# Designing a minibinder against ribosomal protein bL21

A patch of β-strands sets a binder two chemical problems. Its nonpolar side chains need a complementary surface to bury them, while its exposed backbone and charged groups need partners to replace the water they lose. Here the patch belongs to the large ribosomal subunit protein bL21 from Chloroflexota, and the binder is a 65-residue miniprotein. All structures and binding changes below are computational predictions rather than experimental observations.

Target sequence: MKKDLYAIIETGGKQYKVSPGDKVEVDFLNVGNGKDVELEKVLFIADSGDQIIGKPVVEKAKVTATCLEESKGEKVIVFKYKNKVRYRRKKGHRQLFSKLEIRDIIKPDGKAMSKPKKAKATAGGNS

Starting binder: EEYYDIVPEELIFDAIALMRMYLEEGSFSSYRSFLKKGMEMKVEGDYLYVKYKGKKYRLKIASSQ

In the starting complex, I12, F13 and I16 of the binder's first helix cover a nonpolar surface formed by target I8, L43, F44 and I53. Binder E9 and R20 form salt bridges with target K17 and E10. The binder's third strand and the following loop pair with the target backbone at Q51 and I53. Each variant is compared with its parent, the best design so far.

## E to Q at position 9

Predicted affinity is essentially unchanged, and the parent stays. On the binder helix, E9 forms a salt bridge with target K17. The neutral Q9 still lies against that lysine and hydrogen-bonds to it, which may be sufficient compensation. Elsewhere, binder I16 loses contact with target F44.

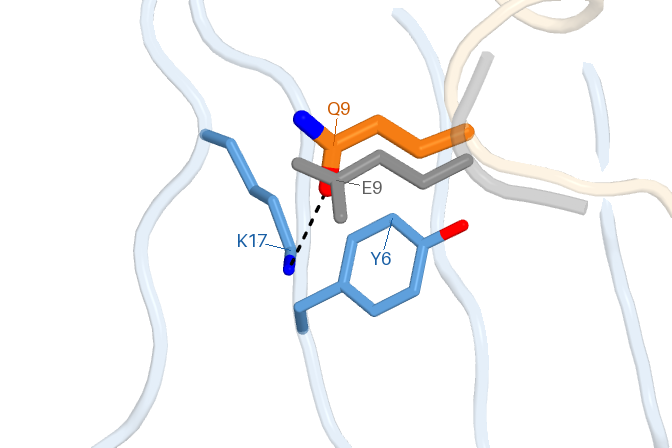
E to Q at position 9 near target Y6 and K17, with the old side chain gray, the new one orange and target residues blue. Here and below, any dashes link polar atoms that lie close in one sampled model; only those that persist from model to model count as bonds in the text.

## E to Q at position 9, K to H at 60, I to M at 61 and A to M at 62

This variant underperforms in silico and is dropped. Binder Q9 now touches target K17 without a hydrogen bond, and I16 again loses target F44. H60 and M61 preserve their predecessors' contacts, while M62 adds target I52 and P108. The added contacts bring no net benefit, and no single mutation can be blamed.

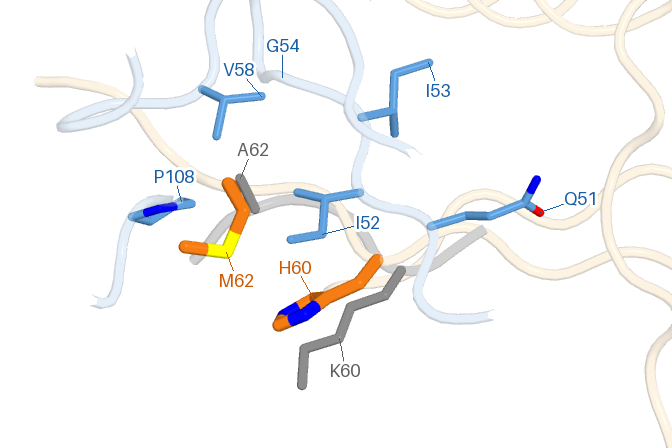
A to M at position 62 and K to H at 60, with target Q51, I52, I53, V58 and P108.

## E to Y at position 9, I to M at 16, L to F at 23 and L to I at 48

The variant ties with the parent in silico and is not kept. Binder Y9 trades the salt bridge for packing against target Y6, I8 and K17. M16 retains target I8, L43 and I53 but loses F44, suggesting that a flexible nonpolar chain can largely replace isoleucine. Binder F23 gives up target P56, which binder E24 picks up, and position 48 still only grazes target I53.

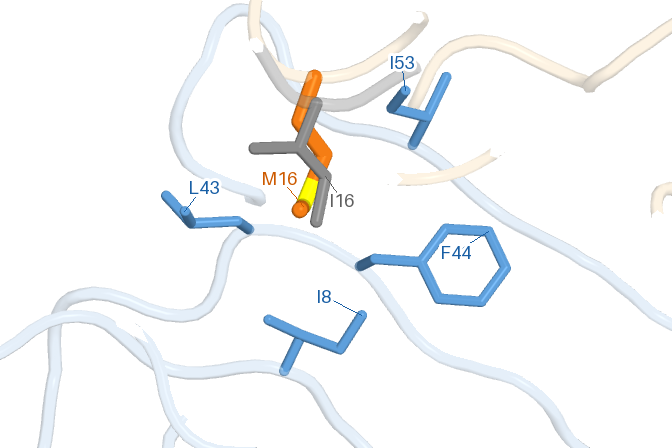
I to M at position 16, with target I8, L43, F44 and I53.

## K to S at position 60

Predicted affinity holds steady, so the parent remains. This binder strand residue hydrogen-bonds to target Q51 and I53 through its backbone. Serine does so too, suggesting that the lysine side chain contributes little.

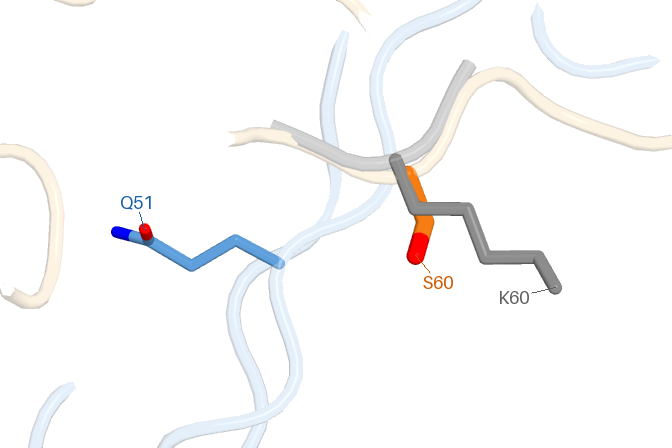
K to S at position 60, beside target Q51.

## M to I at position 19, K to M at 60 and S to Y at 64

Predicted affinity is far lower, and the variant is discarded. In the parent, helical M19 lies against target I53 and K55, K60 pairs through its backbone, and loop residue S64 hardly reaches the target. A β-branched isoleucine might fit poorly at 19, but the variant has no reliably modelled complex in which to check this.

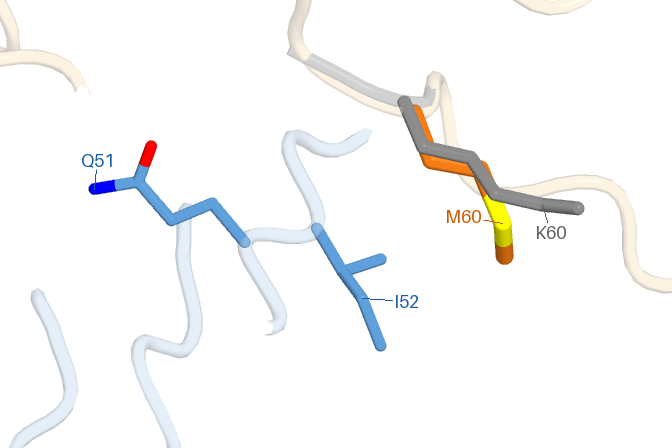
K to M at position 60, with target Q51 and I52.

## I to D at position 16 and S to L at 64

This pair underperforms severely in silico and is rejected, with no dependable binding geometry. Binder I16 sits among target I8, L43, F44 and I53. Burying a carboxylate there would be costly, making aspartate a likelier cause than the peripheral leucine.

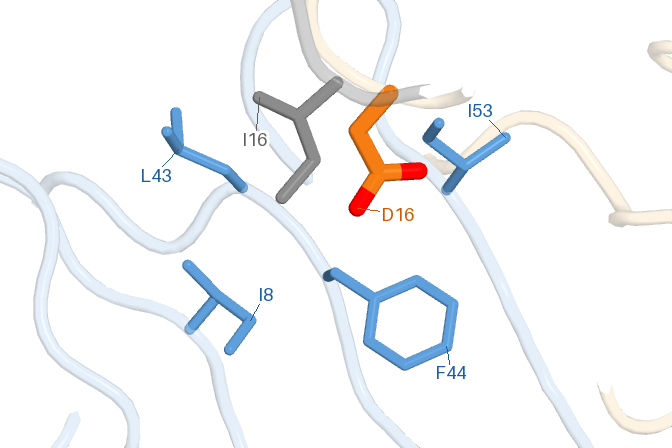
I to D at position 16, laid onto the parent's pose, with target I8, L43, F44 and I53.

## I to L at position 12, I to A at 16, I to V at 61 and A to L at 62

The computed result is a steep loss of affinity, and the parent stays. The mutations alter the helix face over target I8 and F44 as well as the segment along target I53. Alanine at binder position 16 could leave a cavity, although the uncertain placement of the variant leaves the cause open.

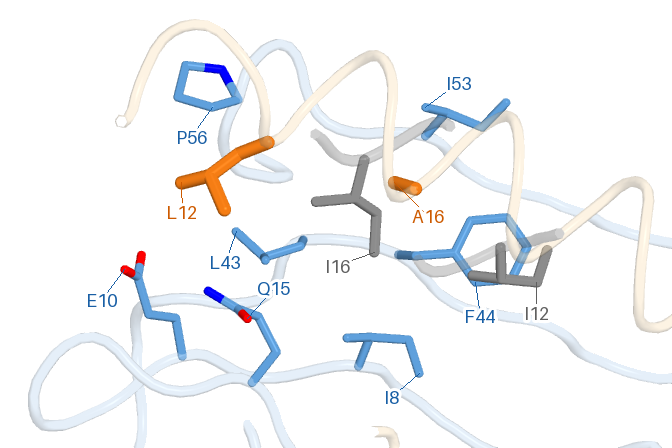
I to A at position 16 and I to L at 12, with target I8, L43, F44 and I53.

## V to S at position 7, I to W at 12 and I to F at 16

In silico, this variant falls far below the parent and is set aside. No credible complex emerges. Binder V7 had touched target Q51, while I12 and I16 shared target I8 and F44. Two aromatic rings on neighbouring helical turns may overfill that space.

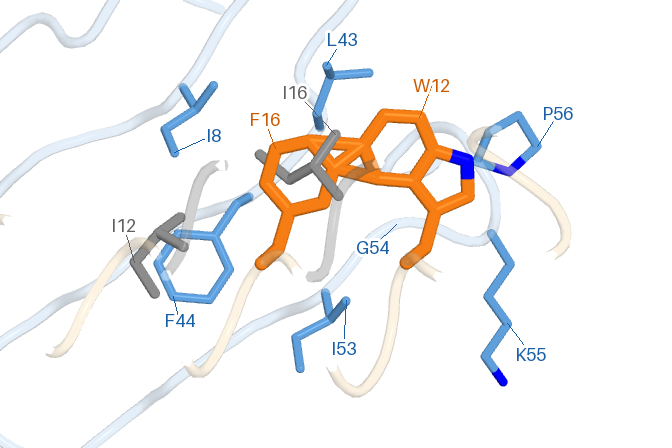
I to F at position 16 and I to W at 12, with target I8, L43, F44 and I53.

## V to L at position 7 and L to M at 48

The variant outperforms in silico and becomes the parent. Loop residue L7 keeps the backbone hydrogen bond to target Q51 but loses valine's packing there. On the binder's second strand, M48 settles against target I53, which leucine only brushed. That closer fit may help, though neither mutation is tested alone.

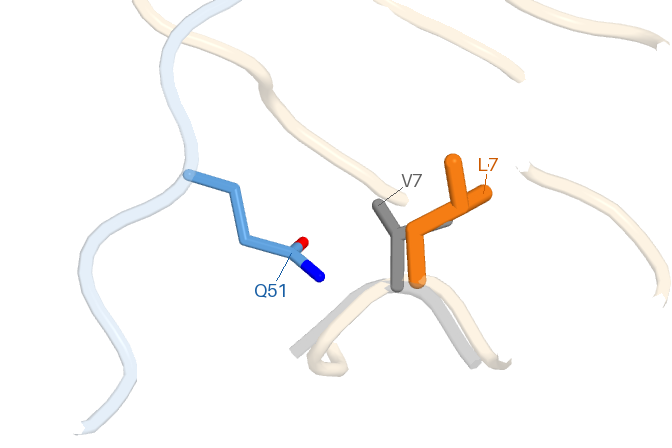
V to L at position 7, beside target Q51.

## E to D at position 9, F to Y at 13, M to L at 48 and A to T at 62

Predicted affinity is lower, so none of these is carried forward. The shorter binder D9 loses the salt bridge to target K17, and Y13 keeps target I8 but loses Q15. L48 still contacts target I53, and T62 adds I52 and P108. The losses along the helix offer one plausible explanation.

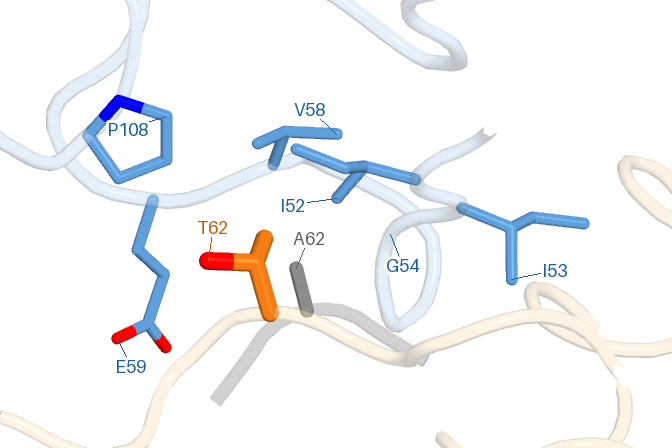
A to T at position 62, with target I52, I53, V58 and P108.

## E to Q at position 1, D to N at 5 and I to V at 12

Predicted affinity is higher, and this is the new parent. Binder position 1 has no stable target contact, and N5 only skims target G49 and Q51. The smaller V12 keeps target I8 and F44 but releases Y6. Binder M19 gains target K55, while K60 loses its backbone bond to Q51. These mixed shifts do not clearly explain the gain.

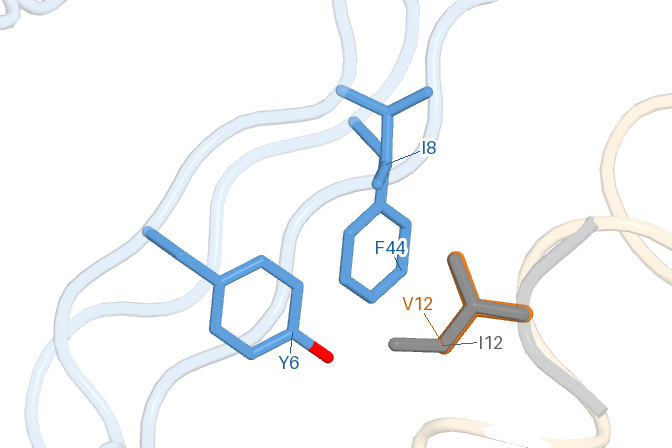
I to V at position 12, with target Y6, I8 and F44.

## L to R at position 35, M to L at 48, L to I at 59 and I to V at 61

Together these outperform the parent in silico, and all are kept. Binder I59 adds target Q51 to its contact with I53, and V61 retains I53 and K55. Both are β-branched residues, which generally favor strands and may steady this one. R35 makes no lasting target contact. L48 still meets target I53, so methionine is not required there.

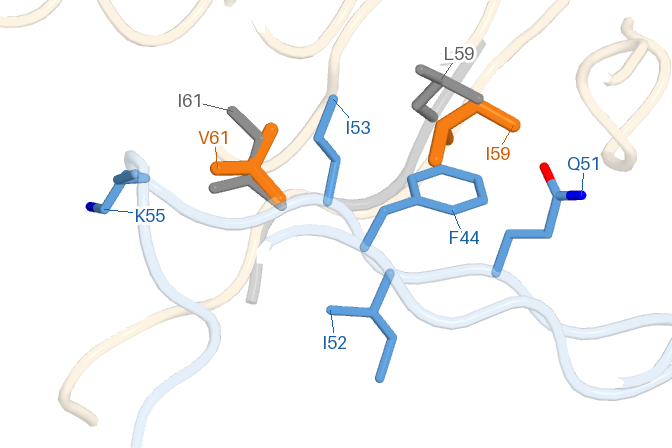
L to I at position 59 and I to V at 61, with target F44, Q51, I53 and K55.

## R to F at position 20

The model predicts about the same affinity, and arginine stays. The binder helix exchanges its salt bridge to target E10 for aromatic packing on L43 and P56. Binder M19 also gains target P56, while L23 loses K55. Nonpolar burial apparently balances the lost charge pair.

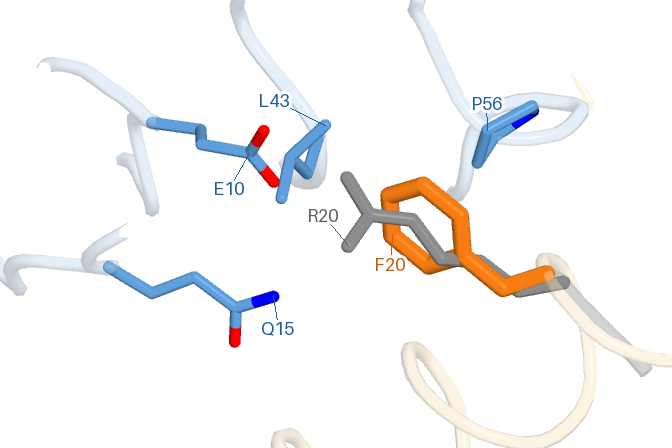
R to F at position 20, with target E10, Q15, L43 and P56.

## N to T at position 5, R to L at 20, L to W at 48 and A to L at 62

This combination underperforms heavily in silico and is dropped. It removes the N5 side chain, which by now hydrogen-bonds to the backbone of target G49, and the salt bridge to target E10. It also adds bulk at binder positions 48 and 62, both beside target I53. Crowding is possible, but the complex is too uncertain to show it.

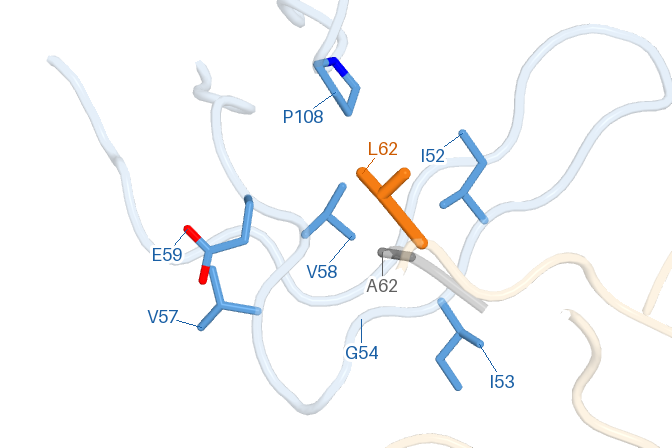
A to L at position 62, with target I52, I53, V58 and P108.

## L to H at position 7, I to V at 16 and I to Y at 59

Predicted affinity drops sharply, and the parent is retained. Binder V16 reaches only target L43, losing I8 and F44, and binder I6 loses target G49 and Q51. H7 packs and hydrogen-bonds with target Q51, Y59 adds F44, and K60 regains its backbone bond to Q51. These additions seem unable to offset the poorer coverage of the nonpolar patch.

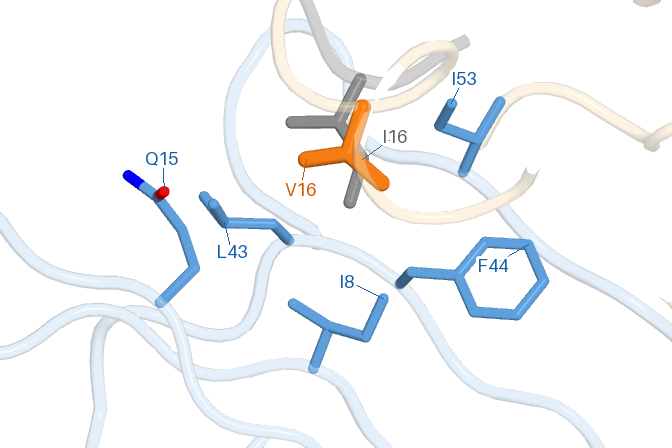
I to V at position 16, with target I8, L43, F44 and I53.

## V to T at position 61

Threonine underperforms in silico, so valine remains. The two have similar shapes, and both contact target I53 and K55 from the binder strand. Replacing a methyl group with a hydroxyl probably incurs a desolvation cost that no new hydrogen bond repays.

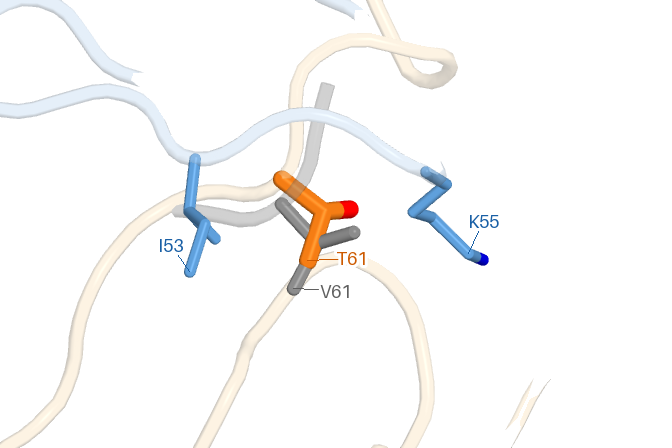
V to T at position 61, with target I53 and K55.

## L to A at position 23

Alanine gives a higher predicted affinity and enters the parent. Binder L23 rested on target K55 and P56, which A23 scarcely reaches, and neighbouring binder Y22 now packs against K55. Trimming the side chain may let the helix seat better against this target loop.

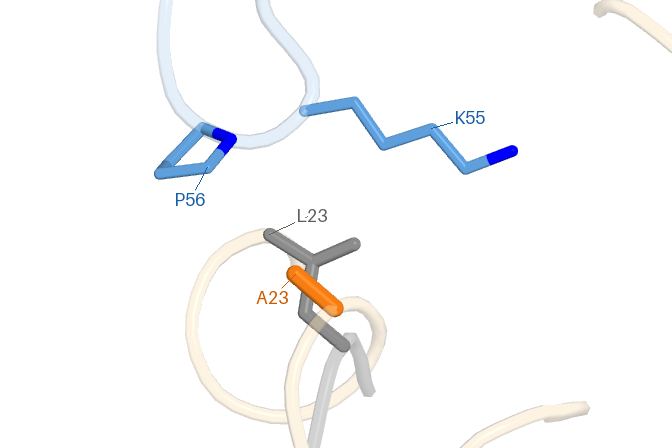
L to A at position 23, with target K55 and P56.

## N to H at position 5, V to A at 12 and A to K at 62

The variant underperforms in silico and is not adopted. Binder H5 loses the hydrogen bond to target G49. A12 still touches target F44, K62 exchanges target I52 for P108, and binder E9 gains target Y6. The missing hydrogen bond may matter, but its effect is not isolated.

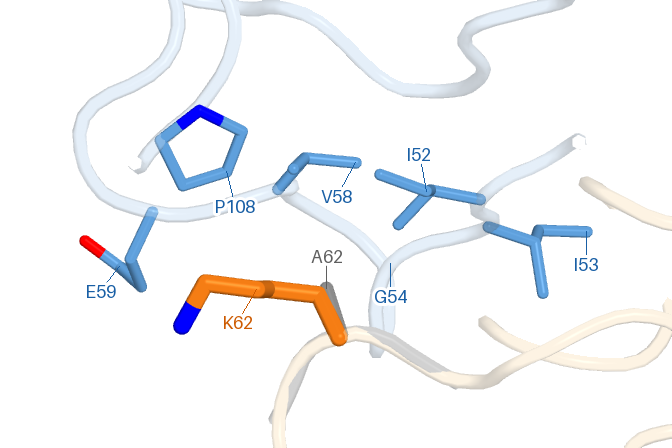
A to K at position 62, with target I52, I53, V58 and P108.

## N to E at position 5 and A to L at 23

Predicted affinity is lower, and the parent stands. Binder E5 cannot donate asparagine's hydrogen bond to the target G49 backbone. L23 returns to target K55 and P56, while binder Y22 loses K55. This reverses the earlier single mutation, so leucine probably explains at least part of the decline.

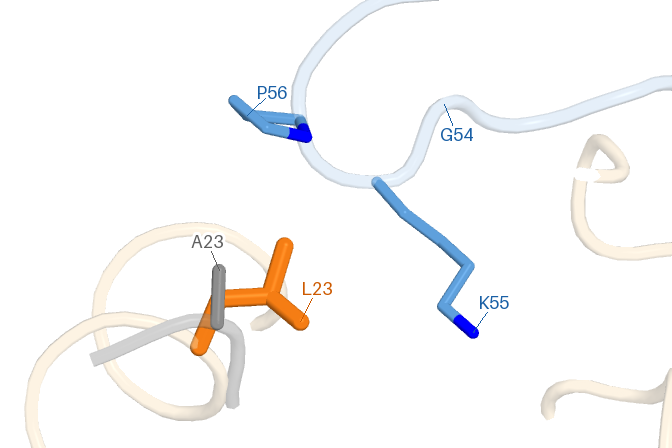
A to L at position 23, with target G54, K55 and P56.

## What this target wants from a binder

The best design is the one made by L to A at position 23. It far outperforms the start in silico and has a confidently modelled interface. Its binder residues Q1, N5, L7, V12, A23, R35, I59 and V61 differ from the starting sequence.

Final binder: QEYYNILPEELVFDAIALMRMYAEEGSFSSYRSFRKKGMEMKVEGDYLYVKYKGKKYRIKVASSQ

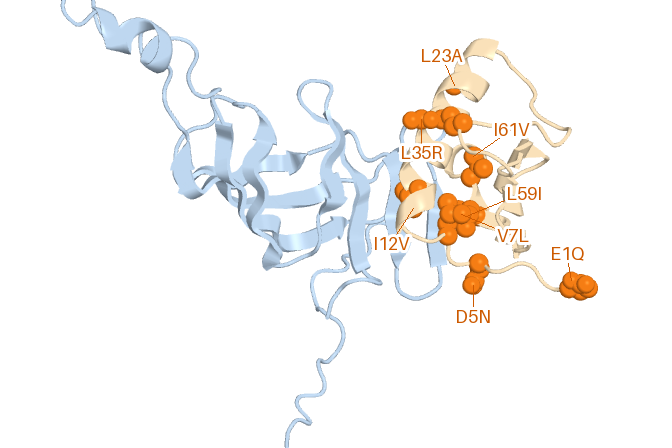
The final complex, with the target pale blue, the binder pale orange and side chains that differ from the start as orange spheres.

The predictions favor a closely fitted nonpolar helix face over target I8, L43 and F44, built from binder V12, F13 and I16. Isoleucine or methionine suits position 16. Every variant with a smaller, charged or aromatic residue there fares far worse, although each carries other mutations.

Along target Q51 to K55, the predictions favor backbone pairing through binder positions 60 and 62, supported by nonpolar M19, L48, I59 and V61. Position 60 tolerates serine, whereas a hydroxyl at 61 is best avoided. Larger replacements for A62 appear only in underperforming combinations.

At the margins, the model favors a small residue at binder position 23, with Y22 against target K55, and probably asparagine at 5 for the target G49 backbone. The salt bridges from binder E9 and R20 can each be traded for other contacts without a clear predicted cost. Above all, the predictions favor preserving the nonpolar fit and backbone pairing over adding bulk to gain contacts.